A tyrosine in a loop of the target, the coenzyme Q-binding protein COQ10 START domain-containing protein from Phaffomycetaceae, meets both helices of a 64-residue minibinder. Its ring offers a nonpolar surface, while its hydroxyl and backbone offer hydrogen bonds.

Target sequence: MLVIRRSQVKAAYGIRAFHSSKPGKFSLLKSLEKSDGEQSFVVKRVLNHPPELFYDVVSDVSQYSKFVPYCTRSFINARDQALQPTEAGLRVGWKSFDEEFVCNLQCDPKKVVIAESVTHSLFEHLYTKWTITPNARKNSCDMELLLKFNFKSALYNRVSSLFAESVSELVIKAFDKRAAQLRREMMKQERA

Starting binder: DDNMESGEIKEELQKEMEELFEQAMEIVEKLTKDIYSPEDVEELKEGFAKALLAIQMQVALIAQ

Predicted starting complex, target first:
């Protein structure tokens, strides 16, 4: 009777994943692999906030732990001469997962925030670009989010593409509600 | 019309995000269960939830 260790079982399954003789299942996996490579999404919204306030919410990473889901700590490590952040990060707590994410930032004050993550074990590239533009309405702005990602796993790229917009919209909702909170706090102080 | 405090914002959105994570993990399971062992499928689902968290944090943490 052969004793099979878990490492030997995983090796066998890994080999099977690349060379299975089940064409229907591997045809689906090949379709997923064809979607491999950098994924790109654009989300556009009109927000009922002054562009300066919304930019401040998006760019002030030090406040994220107050309202961003799963964010347990947040920080800004460096700023440029105009006091805009150039390196920032946050810590994520989810079940047993406890990781720190740090990004380099490129900010054009009140208009654009560009950030690029450092290489991580799960992905080759993560990139976002927020563009915040005034519009003709009082206390309103147009925002555009460009999200690019490329995970090392073709499966992760494919499935993430199904949810990337929804995840992005929930994050935008967090910033929108935070901006609303800050505007209410400003109005209370002005009336007091 | 939202009169939410920061903690309420976070809690509400965590509930919505958890629902998305569950849907995503169901898709990963559906695509992999006939190929991999149950133990390997659970490992793939957990790793994928971490990948979605990375996307969420990139969007949240940093605008580019």
């Amino acid at each position: 009777m052969l004793v099979i260790r878990r490492s030997q079982v995983k090796a066998a399954y890994g080999i099977r994943a690349f060379h299975s003789s089940k064409p229907g299942k591997f045809s689906l996996l090949k379709s997923l692999e064809k979607s491999d490579g950098e994924q790109s999404f654009v989300v556009k919204r009109v927000l009922n906030h002054p562009p300066e306030l919304f930019y401040d919410v998006v760019s002030d990473v030090s406040q994220y732990s107050k309202f961003v889901p799963y964010c347990t700590r947040s920080f800004i490590n460096a700023r440029d001469q105009a006091l805009q952040p150039t390196e920032a990060g946050l810590r994520v707590g989810w079940k047993s997962f406890d990781e720190e994410f740090v990004c380099n930032l490129q900010c054009d004050p009140k208009k654009v925030v560009i950030a690029e993550s450092v290489t991580h074990s799960l992905f080759e590239h993560l990139y976002t670009k927020w563009t915040i533009t005034p519009n003709a309405r009082k206390n309103s702005c147009d925002m555009e989010l460009l999200l690019k990602f490329n995970f090392k796993s073709a499966l992760y790229n494919r499935v993430s593409s199904l949810f990337a917009e929804s995840v992005s919209e929930l994050v935008i909702k967090a910033f929108d509600k935070r901006a609303a909170q800050l505007r209410r706090e400003m109005m209370k102080q002005e009336r007091a | 019309d939202d009169n939410m405090e920061s903690g309420e914002i976070k809690e509400e959105l965590q509930k919505e995000m958890e629902e998305l994570f569950e849907q995503a993990m169901e898709i990963v399971e559906k695509l992999t269960k006939d190929i991999y062992s149950p133990e390997d499928v659970e490992e793939l689902k957990e790793g994928f939830a971490k990948a979605l968290l990375a996307i969420q944090m990139q969007v949240a943490l940093i605008a580019q």

This tyrosine is target Y70. The binder's first helix runs past it and along target F163, V167 and L170, while the second lies against strands bearing target W94, F101 and W130. All structures and outcomes here are computed rather than measured, with effects on binding inferred from models of the complex. Each mutant is made from, and compared with, the working design, meaning the best so far. Mutations are always in the binder.

## Mutant 1: F21->K

F21, in the first helix, rests against target Y70 and W94. With lysine here the design ranks better, and F21->K is carried forward. K21 keeps the contact with W94, and binder E18 now lies against Y70. The site may suit a flexible chain that can lay its methylene groups on a ring while leaving its charged tip near water.

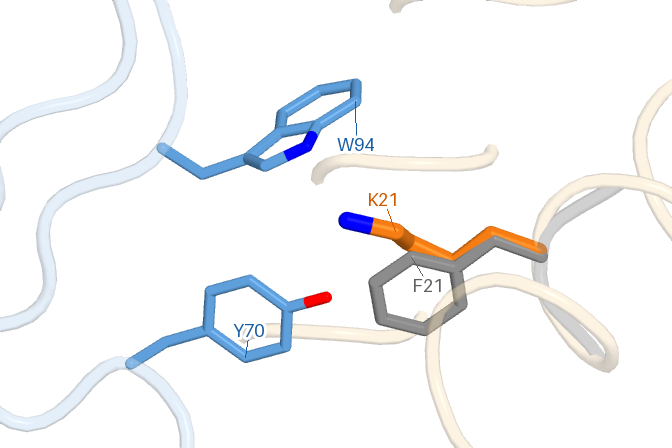
F21->K beside target Y70 and W94, with the old side chain in gray, the new one in orange and target residues in blue. Here and below, any dashes link polar atoms that lie close in one sampled model; only those that persist from model to model count as bonds in the text.

## Mutant 2: M4->Q and M57->E

M4, in the opening loop, touches target K177 and makes a backbone hydrogen bond to R184. M57, in the second helix, sits among target Y70, C71, L90, V92 and F101. The double mutant ranks worse and is dropped. Q4 has no consistent partner, and E57 retains only L90 and V92. Placing a charge in a nonpolar pocket is a likely cost, although the two mutations are not separated.

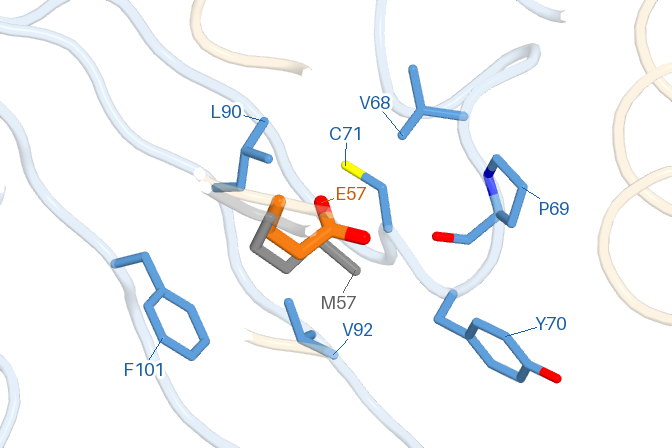
M57->E among target Y70, C71, L90, V92 and F101.

## Mutant 3: A24->D and L44->Y

A24, in the first helix, faces target F163, and L44, in the second, hydrogen-bonds through its backbone to target Y156. This pair ranks far worse, so the working design stands. D24 still meets F163, Y44 lies against target L155 and Y156, and binder F48 loses its backbone bond to Y156. A carboxylate against a phenyl ring is probably unfavorable, and the bulky tyrosine may disturb its neighbors. Either or both could be responsible.

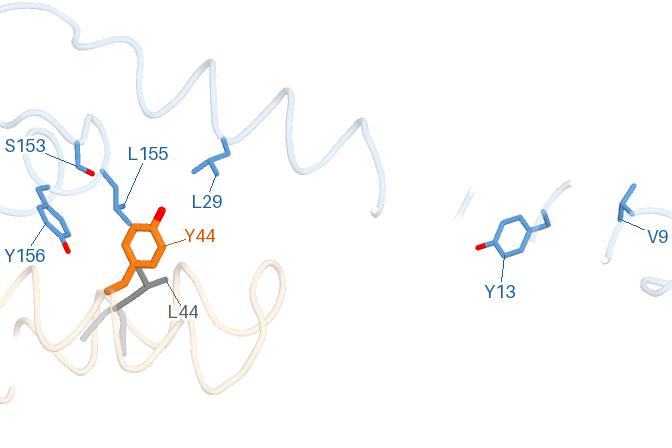
L44->Y near target L29, L155 and Y156.

## Mutant 4: L13->F

L13, in the first helix, fits among target P69, L170, K173 and A174. Phenylalanine leaves the ranking about the same and is not kept. Its ring gives up P69 and reaches target K177, apparently trading one contact for another of similar worth.

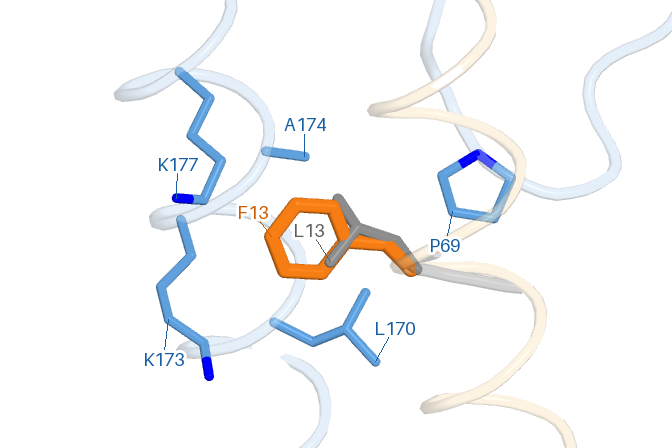
L13->F with target P69, L170, K173, A174 and K177.

## Mutant 5: E5->Q

E5, in the opening loop, hydrogen-bonds to target Q181 but lies near the like charge of target E185. The mutant ranks about level with the working design, which keeps E5. Q5 only grazes those residues, so any relief from repulsion may be offset by the lost hydrogen bond.

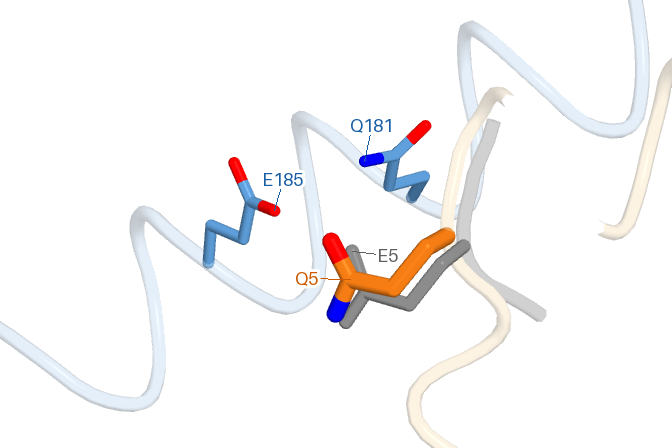
E5->Q beside target Q181 and E185.

## Mutant 6: E5->T and I62->G

E5, next to target Q181 and E185, now changes along with I62, which meets target A115, T128 and W130 near the end of the second helix. The result ranks better, and both mutations enter the working design.

Neither new residue makes more than a glancing contact. Elsewhere, binder Q58 gains a hydrogen bond to the backbone of target A115, binder Q56 reaches target V171, and binder A51 meets target Y156. Removing bulk may let the helix settle against the strands, despite glycine's low helix propensity. Mutant 5 suggests that losing the charge at position 5 is insufficient, but threonine could still contribute.

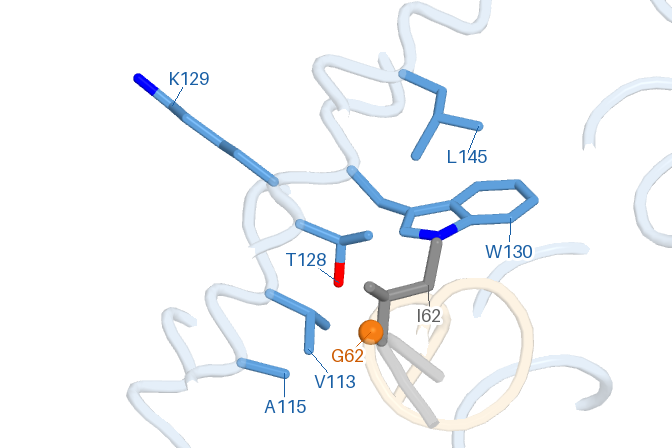
I62->G facing target V113, A115, T128 and W130.

## Mutant 7: D40->E

D40, early in the second helix, only brushes target R5. Lengthening it to glutamate makes little difference to the ranking, and D40 stays. E40 carries the same charge and finds no lasting partner, which probably explains the indifference.

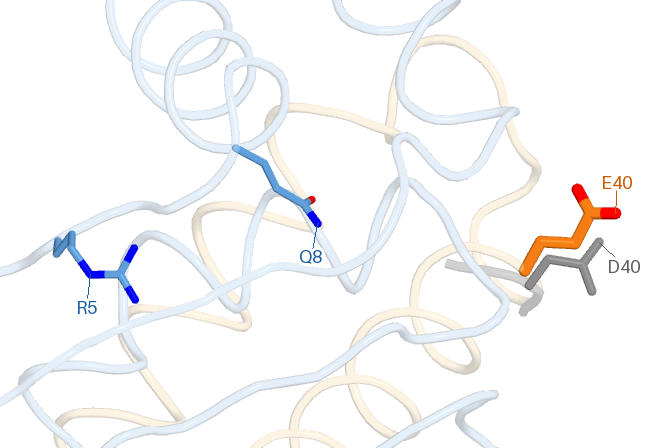
D40->E with target R5 and Q8.

## Mutant 8: F48->I

F48, in the second helix, lies against target Y156 and V159, with a backbone hydrogen bond to Y156. Isoleucine ranks better and is adopted. I48 touches both residues without that bond, and binder L52 gains contact with target S160. A less bulky nonpolar side chain may let the next helical turn fit more closely, though the contacts alone do not establish this.

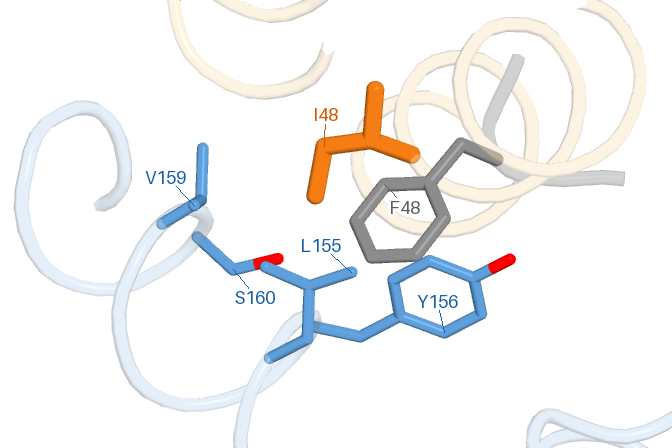
F48->I near target Y156, V159 and S160.

## Mutant 9: D2->P and L44->I

D2 forms a salt bridge with target K177, sits near the like-charged target D176 and bonds through its backbone to target R184. L44 now only skims target L155 and Y156. The ranking scarcely moves, and neither mutation is retained. P2 preserves the backbone bond and I44 makes one to Y156, but the salt bridge and the contacts of binder M4 disappear. Gains and losses may cancel.

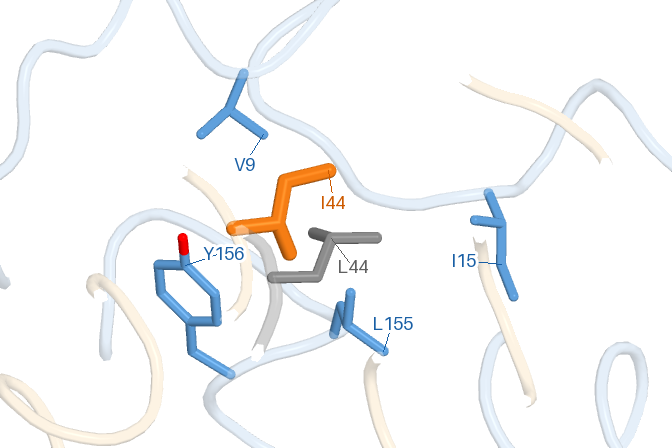
L44->I with target V9, I15, L155 and Y156.

## Mutant 10: I48->A and A54->L

I48 touches target Y156 and V159, while A54, farther along the second helix, touches target F101. Shrinking one and enlarging the other gives a comparable rank, leaving the working design unchanged. A48 loses V159, whereas L54 spreads across target F97, F101, H120, L122 and F123. The mutations may compensate for each other, or each may matter little.

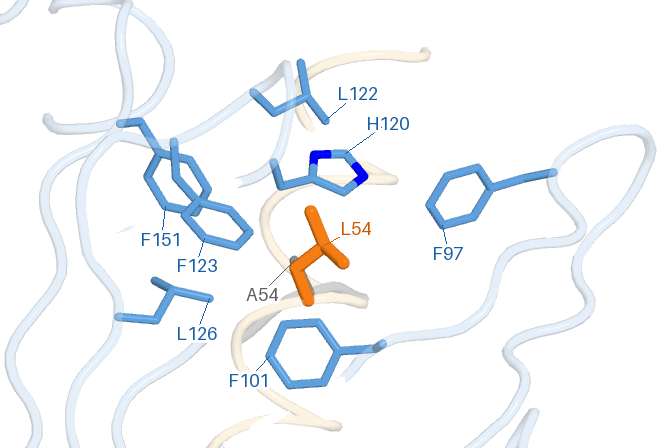
A54->L among target F97, F101, H120, L122 and F123.

## Mutant 11: Q64->Y

Q64, the binder's C-terminal residue, rests on target V61 and L105. Tyrosine ranks neither clearly better nor worse and is set aside. It adds target S59, I76, P85 and A88 to those contacts, while binder A60 loses its backbone hydrogen bond to target Y64. That loss may offset the wider coverage.

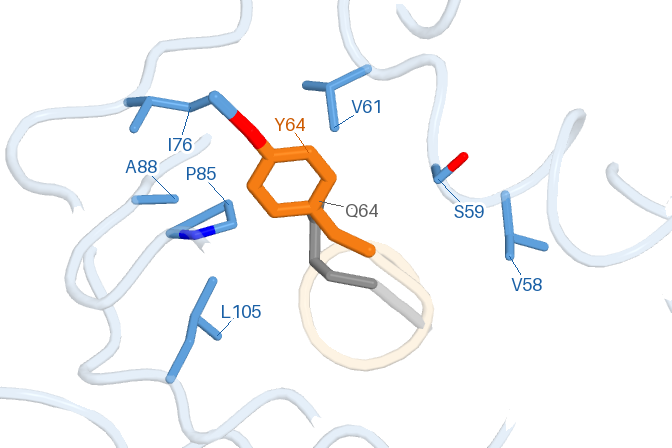
Q64->Y among target S59, V61, I76, P85, A88 and L105.

## Mutant 12: K50->M

K50, in the second helix, lies along target F97. With methionine the rank is essentially unchanged, so lysine remains. M50 meets the same ring, although binder L53 loses touch with it. The contact at position 50 seems to depend on a long side chain more than on charge.

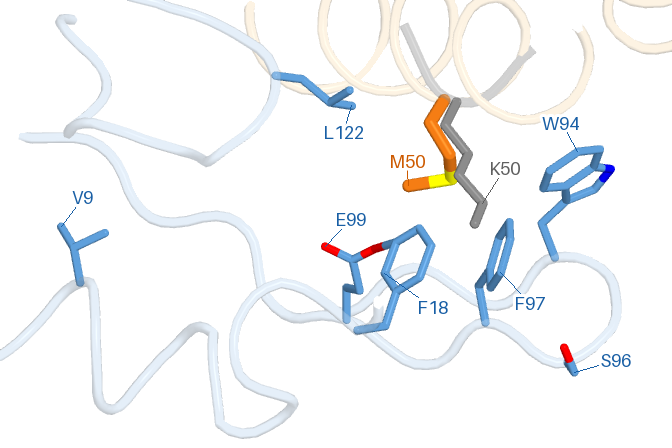
K50->M near target W94, F97 and E99.

## Mutant 13: Q64->L

The terminal Q64, against target V61 and L105, is here replaced by leucine. This mutant also ranks about the same and is not carried forward. L64 keeps both partners and adds target S59. Extra nonpolar contact may count for little at a chain end, where residues are often mobile.

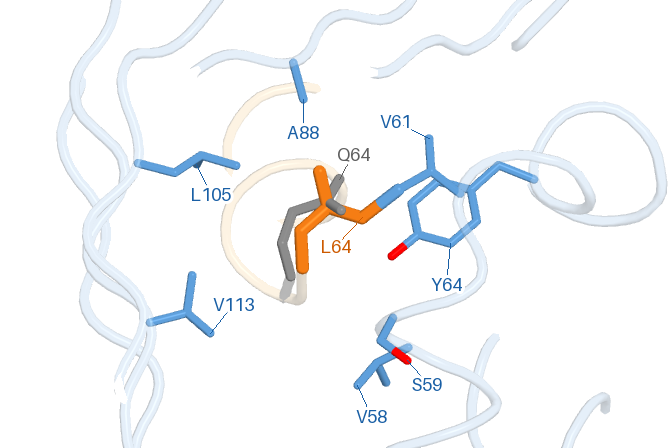
Q64->L beside target S59, V61 and L105.

## Mutant 14: A51->Y

A51, midway along the second helix, touches target F151. The ranking holds steady with tyrosine, and the working design keeps alanine. Y51 retains F151, reaches target L122 and Y156, and hydrogen-bonds to the backbone of L122. There is room for a ring in the model, but the contacts do not explain why it brings no advantage.

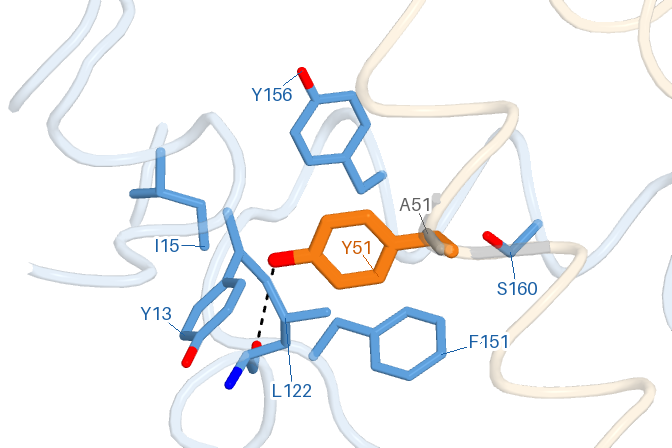
A51->Y with target L122, F151 and Y156.

## Mutant 15: D2->Y and D40->Y

In the current model, D2 forms a salt bridge with target K177, and D40 forms one with target R16. Replacing both yields much the same rank, and neither tyrosine is adopted. Y2 keeps only the backbone bond to target R184, and Y40 has no regular partner. These salt bridges probably contribute little, as is common where water competes for the charges.

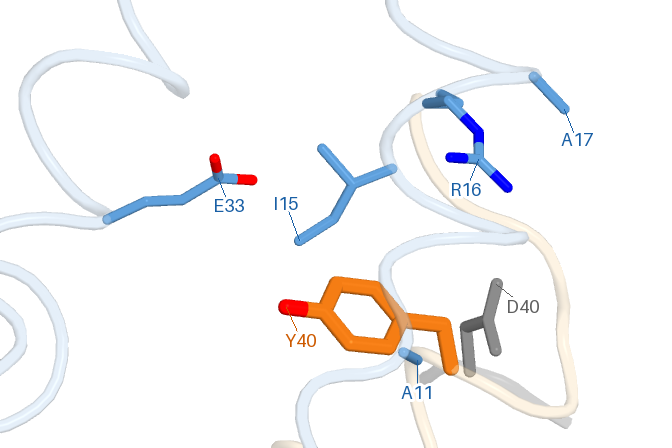
D40->Y near target I15, R16 and A17.

## Mutant 16: L31->R

L31, late in the first helix, makes faint contact with target L155 and V159. Arginine ranks on a par with it, and leucine stays. R31 is similarly loose beside target R158, V159 and L162. The position seems peripheral enough to accommodate a charge.

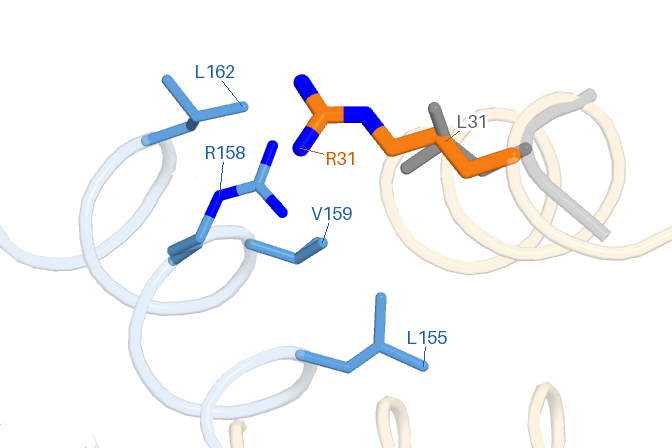
L31->R with target L155, R158, V159 and L162.

## Mutant 17: A54->I

A54, whose methyl group meets target F101, now changes alone. No appreciable shift in rank follows, and the mutation is left out. I54 adds target L122 and F123 to the F101 contact. Together with mutant 10, this suggests that the pocket accepts a larger aliphatic group without needing one.

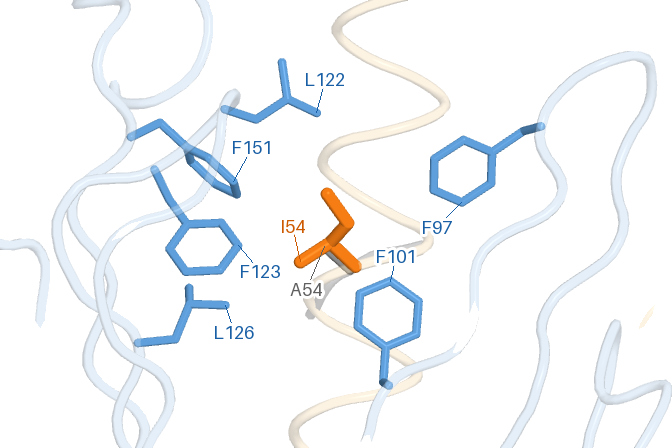
A54->I among target F101, L122 and F123.

## Mutant 18: L13->F and V59->A

L13 touches target P69, L170, K173 and A174. V59, in the second helix, nestles among target W130, L145, L147, S168 and V171. The pair ranks about equal to the working design and does not replace it. A59 keeps only V171 and its backbone bond to W130, while F13 gains target V68 and V171 and leaves K173. A new backbone bond from binder Q58 to target T128 may help make up for the smaller side chain.

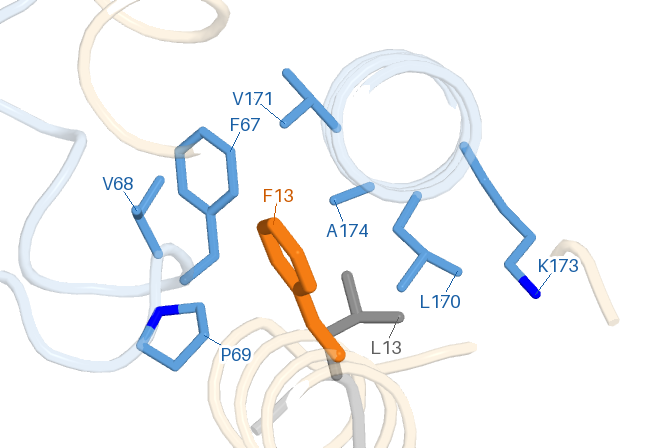
L13->F with target V68, P69, L170, V171 and A174.

## The final design

The best design overall is mutant 8, which carries E5->T, F21->K, F48->I and I62->G. It ranks far better than the start, and its interface is predicted with confidence.

Final sequence: DDNMTSGEIKEELQKEMEELKEQAMEIVEKLTKDIYSPEDVEELKEGIAKALLAIQMQVALGAQ

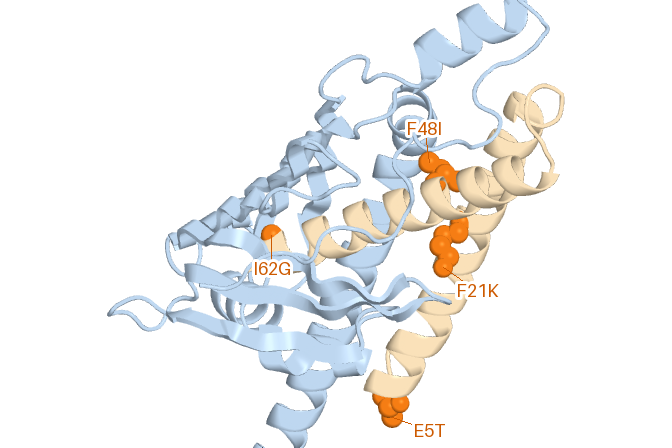
The whole final complex, with the target in pale blue, the binder in pale orange and side chains that differ from the start as orange spheres.

## What the target asks of a binder

The predictions favor two helices with largely nonpolar contact faces. On the first, binder L13, M17, L20, A24 and I27 cover the target surface running from V159 to A174. On the second, binder L53, M57 and L61 meet the patch formed by target Y70, L90, W94 and F101, while binder I55 and V59 reach target F149, F151 and W130. Polar residues supply the hydrogen bonds: binder K10, Q14, E18 and Q56 to the region around target Y70, and binder Q58 to target A115 and T128. Most of these positions are never varied, so their roles rest on modelled contacts alone.

At binder position 21 the predictions prefer lysine to phenylalanine, and in the final model it both touches target W94 and hydrogen-bonds to Y70. They also favor isoleucine over phenylalanine at 48, and glycine at 62 together with threonine at 5. Larger or more nonpolar side chains at 13, 51, 54 and 64 are tolerated without predicted gain, and charge appears to matter little at 2, 31, 40 and 50.

The combinations to avoid are M4->Q with M57->E and, above all, A24->D with L44->Y. Each puts an acid against a nonpolar part of the target, so the cautious inference is to keep binder position 57 hydrophobic and position 24 small and uncharged, and to be wary of a large ring at 44.